Side-chain changes in a minibinder for a Ruminococcus peptidase domain protein

The target is a peptidase S24/S26A/S26B/S26C domain-containing protein from Ruminococcus.

Target sequence: MNKQVPISELVPIFKEILNSGSNVNFTPRGVSMLPMLRDNCDTVTLSKPTKLKKYDVVFFYHKPTNSYVLHRIVKVNSDGTYNICGDNRMVCEVNVPKKDIFAVVTAFTKDNVTHKITDLNYKIYSRKCVAKKKIRWKYYSIKEKLYPYYRKIKGK

Starting binder sequence: MARRYEELYDYYSRLYREVGGRGFEEDFEDYDEGMFPDSEEQAEQYLRVFYRLAERAEASEGDPKKKQRLERRAIILLRVYLRYLLEEMRRAR

Backbone model:
Amino acid sequence: MNKQVPISELVPIFKEILNSGSNVNFTPRGVSMLPMLRDNCDTVTLSKPTKLKKYDVVFFYHKPTNSYVLHRIVKVNSDGTYNICGDNRMVCEVNVPKKDIFAVVTAFTKDNVTHKITDLNYKIYSRKCVAKKKIRWKYYSIKEKLYPYYRKIKGK
Amino acid sequence: MARRYEELYDYYSRLYREVGGRGFEEDFEDYDEGMFPDSEEQAEQYLRVFYRLAERAEASEGDPKKKQRLERRAIILLRVYLRYLLEEMRRAR
């Protein structure tokens, strides 16, 4: 049984490698990026971020857990911050500053097949993923607004 | 260049054992870093980063906590590099 090196020990090493001009191939852990990335199975190619765009998958410092998370930019805010959410999650981190984002995914490998973020199938997937979240957010927002009135009506 | 690598390898091998390791090769199967170089070029870049970490650790004698952090990072990266070399040797046979 292999001991996993904690992500908190790896991130400084990733930063050193990225700042040297090289990429990092890393096997992410967790299920928050399903179906794109399977737990401890699929690999990503991490690159130094230059211009971050909506739909980019990024490695960033997650202040509430004092840890590092690999999730998707779902909104670029007018103040230059980002809203970031796992593909398999509905709750986002809002207003993440650029300084907390240290890497971007430029490729990923599943079953020995390497996919680039410029591939058409990936572009379709990433856009569908975010669009489905927007639809679910709208539904939840409508439901939240109607609940007080529904409770009044139902009470009769 | 070769002499410098051998000196650093000897130093970091001793350090690794001081922190509870058996030895780099003895422990290869015990750790999963979750990272691995995808090419000889990338592996050589990782080795250059190891040298930089080692140099910064040597320059940090006045800050023991910083020196320890840099040395720990150097140990992890050296283990990744040596694992790559072992796998390359196995594939060449």

All structures and effects on binding described here are computed predictions, not measurements.

The first variant, R73Y in the binder's fourth helix, is predicted to be severely damaging. In the starting design, the arginine lies against the target's P12 and I13, whereas with tyrosine the binder cannot be placed reliably. Arginine's flexible hydrocarbon stem can follow a nonpolar surface, and a rigid ring may be unable to do the same here.

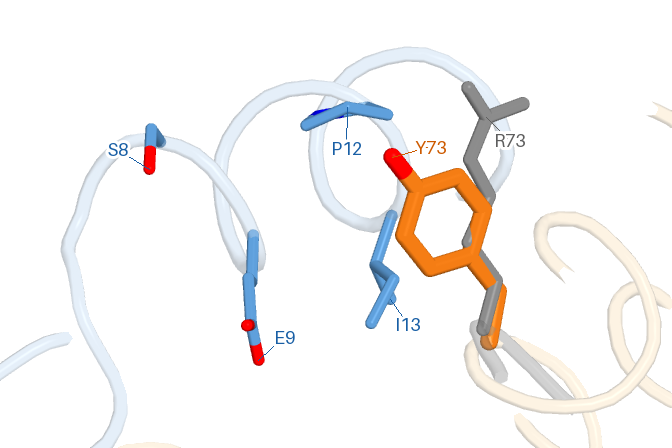
R73Y laid onto the earlier pose near target S8, E9, P12 and I13, with the old side chain gray, the new one orange and target residues blue. Throughout, dashed lines are the polar contacts of just the one model drawn; a bond that most other predictions lack is treated as absent in the text.

L77I, a turn further along that helix, is predicted to destabilize the complex greatly. The leucine rests on the target's I13, and the isoleucine variant has no dependable docking geometry. The two residues are the same size, so shape is the likely issue: isoleucine branches right beside the backbone and sits less comfortably in a helix.

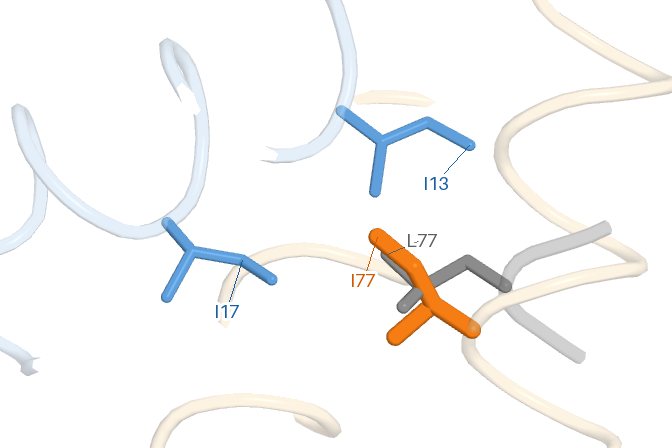
L77I beside target I13 and I17.

With G34Q, in the loop between the binder's second and third helices, predicted binding is much weaker. G34 forms a main-chain hydrogen bond with the target's T27, but the variant's position on the target is uncertain. Such close backbone pairing may depend on glycine's small size or conformational freedom.

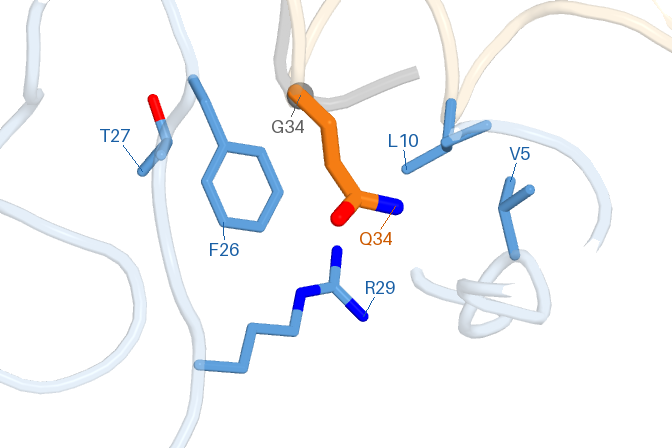
G34Q among target V5, L10, F26, T27 and R29.

Q45M, in the third helix, is also predicted to be highly damaging. The glutamine hydrogen-bonds to the target's S20 and leans against S22. Methionine touches both serines but loses the hydrogen bond, and although the binder's R52 now bonds to S20, that does not appear to compensate. This small polar patch seems to prefer a polar partner.

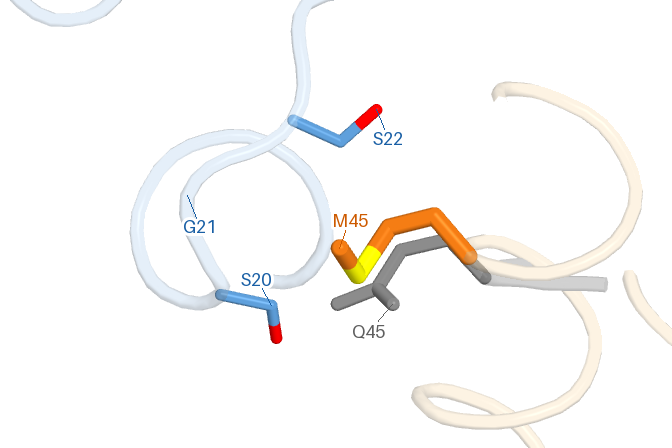
Q45M next to target S20, G21 and S22.

Predicted binding falls sharply with V49Y, one turn along the same helix. The valine nestles against E16 and I17 on the target's helix, and no trustworthy arrangement emerges with tyrosine. A large ring probably cannot be accommodated where the two helices meet.

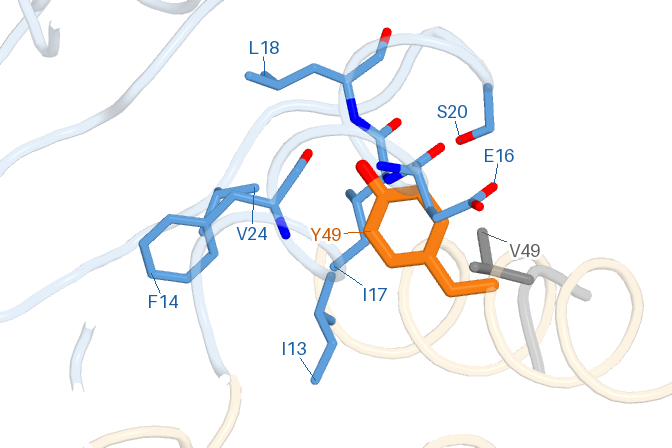
V49Y laid onto the earlier pose, with target I13, F14, E16, I17, L18, S20 and V24.

Y31I, in the binder's loop, is predicted to stabilize the complex. The tyrosine lay against the target's K3, while isoleucine only brushes K3 and V5. Elsewhere, the binder's D32 gains contact with target N2 and loses its backbone bond to target R29, and the binder's Q42 gains a hydrogen bond to target N25. Isoleucine's own contacts hardly explain the gain, though its preference for an extended backbone may suit this stretch. The variant becomes the current lead, and the next changes are made on it.

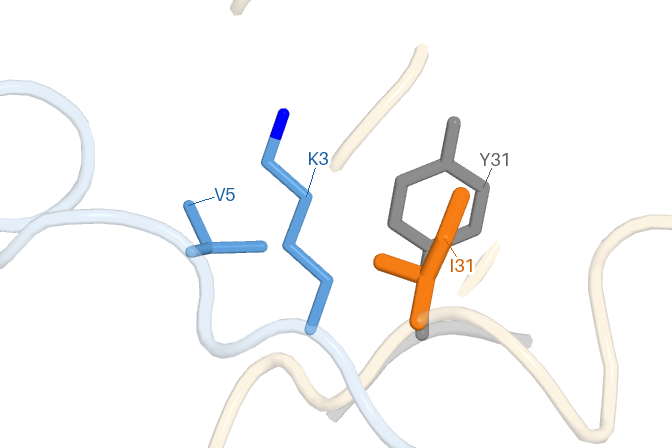
Y31I alongside target K3 and V5.

F24T, in the binder's second helix, is predicted to be very damaging. Neither residue makes persistent contact with the target, yet two loop hydrogen bonds disappear: from the binder's E33 backbone to target R29, and between the main chains of binder F36 and target N25. The effect is presumably indirect, with the phenylalanine supporting the fold that presents the loop.

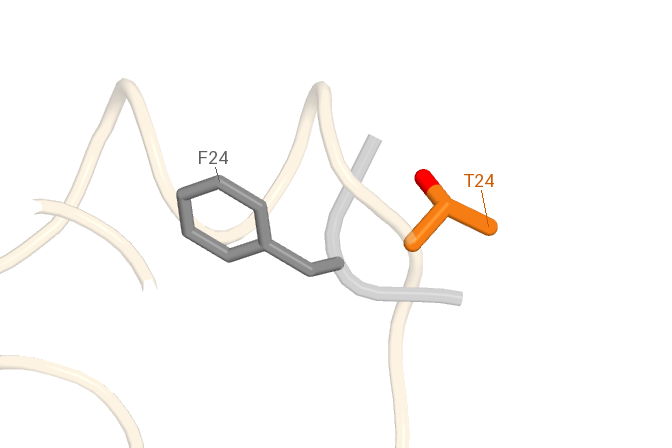
F24T, with no target residue near enough to be drawn.

R73H gives far weaker predicted binding than the current lead. Histidine keeps arginine's contacts with the target's P12 and I13 and even adds a hydrogen bond to E9. Further away, however, the binder's D30 and D32 lose their main-chain bonds to target K3, and D32 loses contact with N2. A new local bond may be worth little if the other side of the interface loosens.

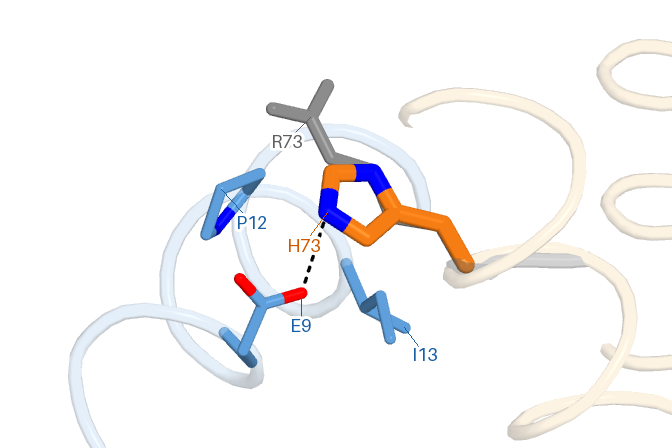
R73H facing target E9, P12 and I13.

E33L, in the loop, is predicted to destabilize the complex. The glutamate lies against the target's V5 while its backbone bonds to R29. Leucine merely grazes V5 and L10, and the neighboring binder residue D32 loses contact with target N2. A more hydrophobic side chain thus brings no better packing, and the lost negative charge may have suited the nearby target arginine.

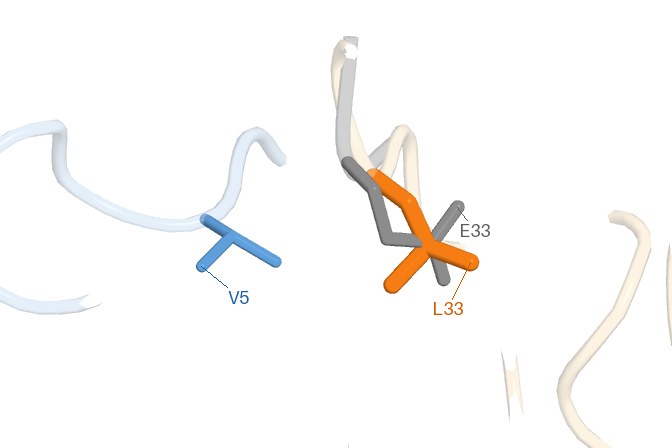
E33L close to target V5.

Reversing a charge in the fourth helix with R72E weakens predicted binding. The arginine, which formed a salt bridge with the target's E9 in the starting design, touches it only lightly in the current lead. Glutamate makes no lasting contact, and the main-chain bond between binder F36 and target N25 is lost. Repulsion between the two glutamates is a plausible cause.

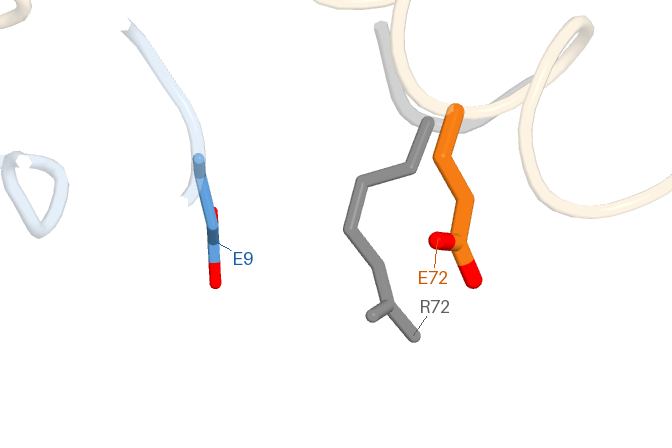
R72E opposite target E9.

D32V, back in the loop, is predicted to be damaging. The aspartate contacts the target's N2 and pairs through its backbone with K3 and V5, whereas valine has no consistent partner. The binder settles differently, bringing its E25 against target K3, Q4 and V5, while its D30, E33 and G34 lose their backbone bonds to K3, R29 and T27, respectively. Aspartate may help set the loop conformation on which those bonds depend.

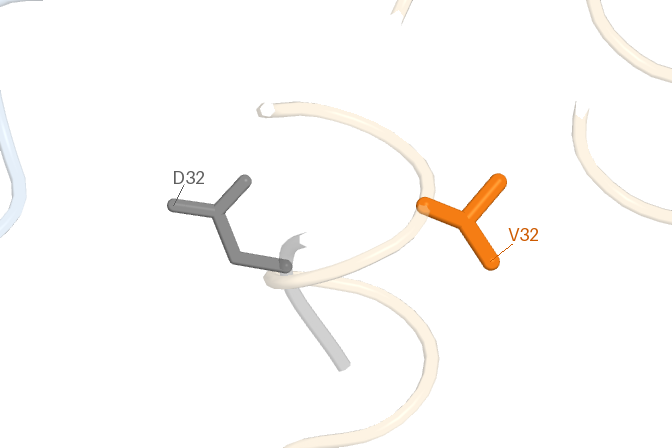
D32V with the old binder laid onto the new pose and no target residue near enough to be drawn.

V49L is predicted to destabilize the complex severely. In the current lead the valine sits against the target's I17, and with leucine the complex has no well-defined arrangement. Tyrosine fared similarly, which suggests that the space is too tight for even one extra carbon.

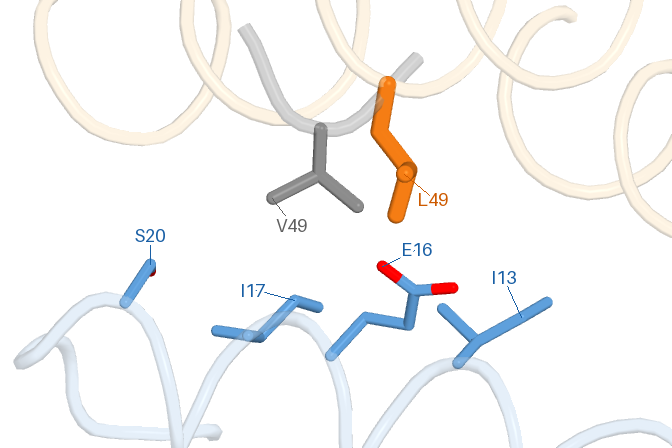
V49L near target I13, E16, I17 and S20.

For D32H, predicted binding is much weaker. In place of aspartate's contact with target N2 and its main-chain bonds to K3 and V5, histidine makes only glancing contact with V5. The binder's E33 also loses its backbone bond to target R29. As with valine, changing the side chain disrupts bonds made by the main chain, consistent with aspartate shaping the loop.

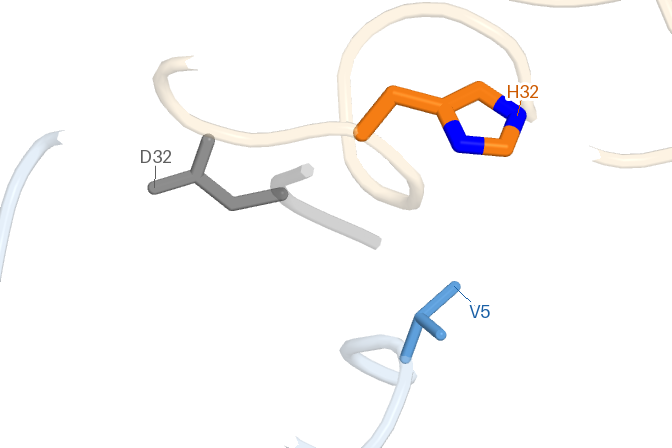
D32H with the old binder laid onto the new pose, beside target V5.

R73N is predicted to be strongly damaging. Arginine's contacts with the target's P12 and I13 give way to a complex that cannot be modelled with confidence. Tyrosine, histidine and asparagine differ widely, but all lack arginine's long flexible stem and full positive charge. Either could matter beside these nonpolar residues and the target's acidic E9.

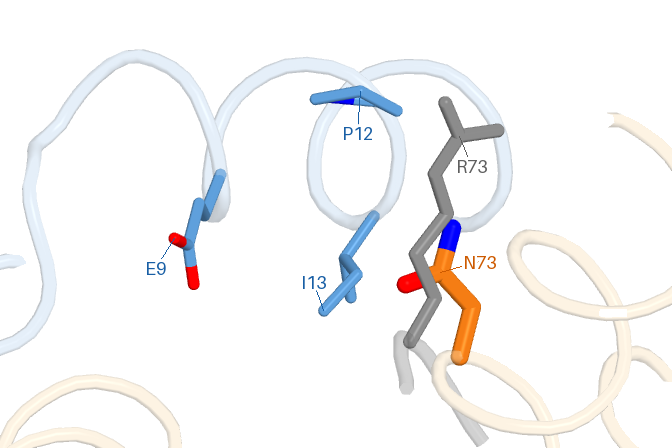
R73N with target E9, P12 and I13.

Y46V, in the third helix, greatly reduces predicted binding. The tyrosine ring covers the target's I17, which valine scarcely reaches. The binder's M35 gains contact with target V24, but its Q42 loses a hydrogen bond to the backbone of target N23. The smaller side chain probably leaves this part of the interface underfilled.

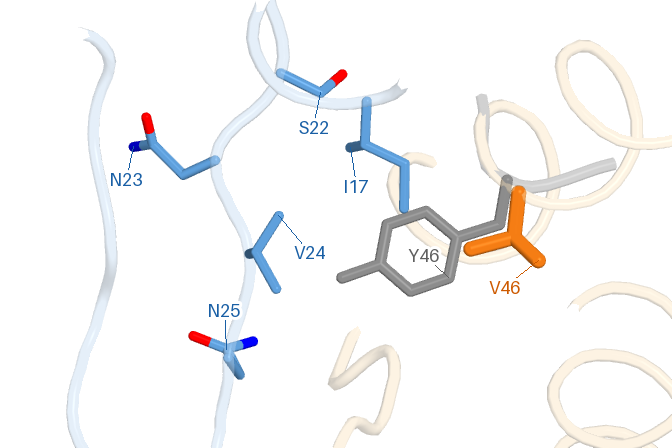
Y46V amid target I17, S22, N23, V24 and N25.

L53F, further along the third helix, is predicted to be advantageous. Leucine contacts only the target's E16, while phenylalanine reaches both E16 and I13. In the loop, the binder's F36 gains a backbone hydrogen bond to target N25, although D32 loses contact with target N2. The ring appears to find room to extend the nonpolar packing around I13. This variant, carrying Y31I/L53F, becomes the current lead.

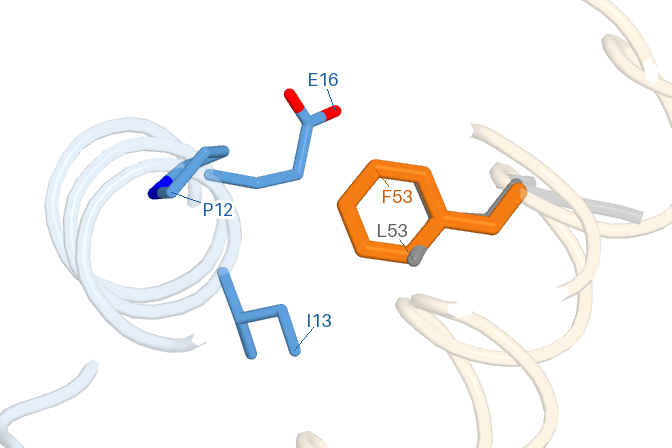
L53F against target P12, I13 and E16.

E33Y is predicted to be heavily damaging to this new lead. Tyrosine retains contact with the target's V5, but the backbone bond to R29 goes. So do the main-chain bonds from binder D30 to target K3 and from binder D32 to target V5, and the bond from binder Y46 to the target's N23 backbone. Together with the leucine result, this suggests that the loop is better served by glutamate than by a bulky uncharged residue.

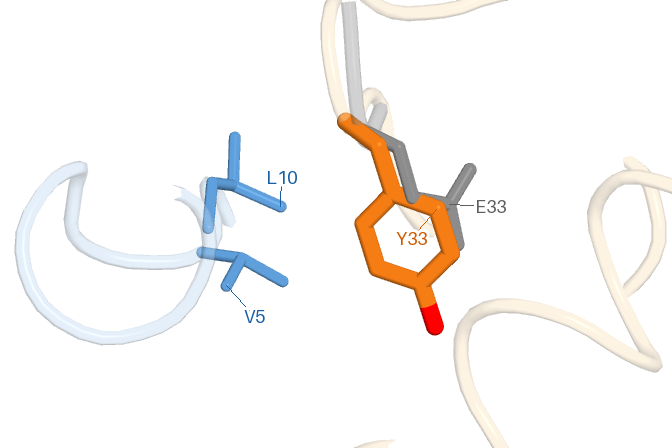
E33Y near target V5 and L10.

G34Q, now made on the Y31I/L53F background, again gives far weaker predicted binding. This time the glutamine keeps glycine's main-chain bond with the target's T27, hydrogen-bonds to the V5 backbone and touches L10, and the binder's Y46 gains a bond to the target's N25 backbone. But the binder's D30 and D32 lose their main-chain bonds to target K3 and V5, respectively, and E33 no longer lies against V5. The added side chain seems to make its contacts at the expense of the loop's existing pairing.

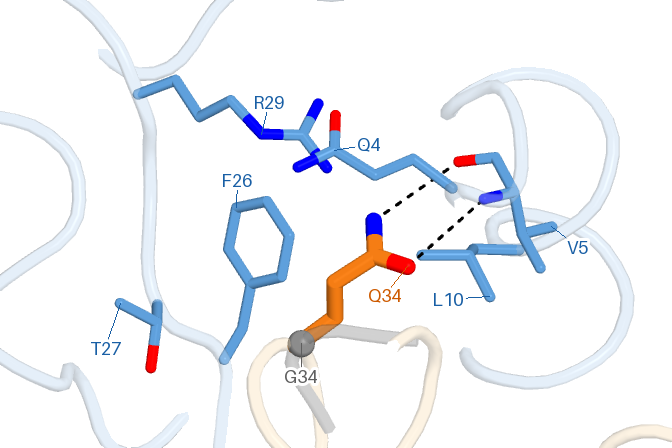
G34Q surrounded by target Q4, V5, L10, F26, T27 and R29.

The best design overall is Y31I/L53F, with a confidently modelled interface and much stronger predicted binding than the starting design.

Final binder sequence: MARRYEELYDYYSRLYREVGGRGFEEDFEDIDEGMFPDSEEQAEQYLRVFYRFAERAEASEGDPKKKQRLERRAIILLRVYLRYLLEEMRRAR

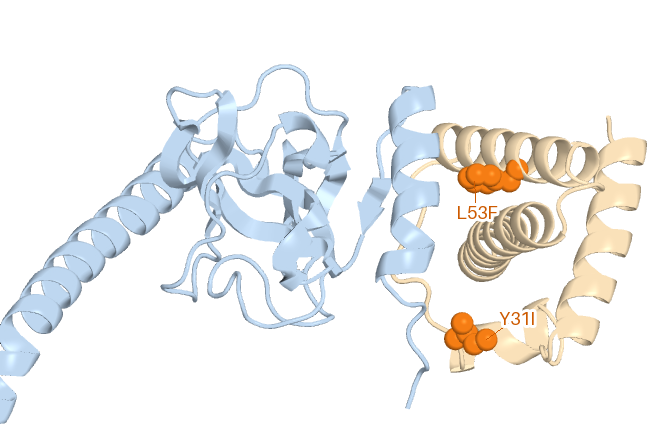
The final complex, with the target pale blue, the binder pale orange and the side chains that differ from the start as orange spheres.

The predictions favor a binder that combines backbone pairing with closely fitted helical packing. The pairing comes from the binder's D30, D32, G34 and F36, whose main chains bond to the target's K3, V5, T27 and N25. Here the favored binder residues are isoleucine over tyrosine at 31, the acidic D32 and E33, and glycine at 34. F24 also seems worth keeping, although it lies away from the target.

The packing centers on the target's I13 and I17. Against I17, the predictions favor a large aromatic at binder position 46 and a small valine at 49. Around I13, they favor phenylalanine at 53, arginine at 73 and leucine at 77, with the binder's M35 and I76 also in contact. The edges call for polar partners: binder Q45 for target S20, and binder R72 for target E9. The binder's Q42 bonds to target N23 and N25, and its R52 and R56 form salt bridges with target E16, though these three positions were not varied.

The changes to avoid, by these predictions, are enlarging binder positions 34 or 49, shrinking 46, branching next to the backbone at 77, placing an acid opposite target E9, and replacing R73, Q45 or the acidic residues at 32 and 33. Extra contacts at a changed position are no assurance of stronger predicted binding, especially when the loop's backbone bonds are lost along the way.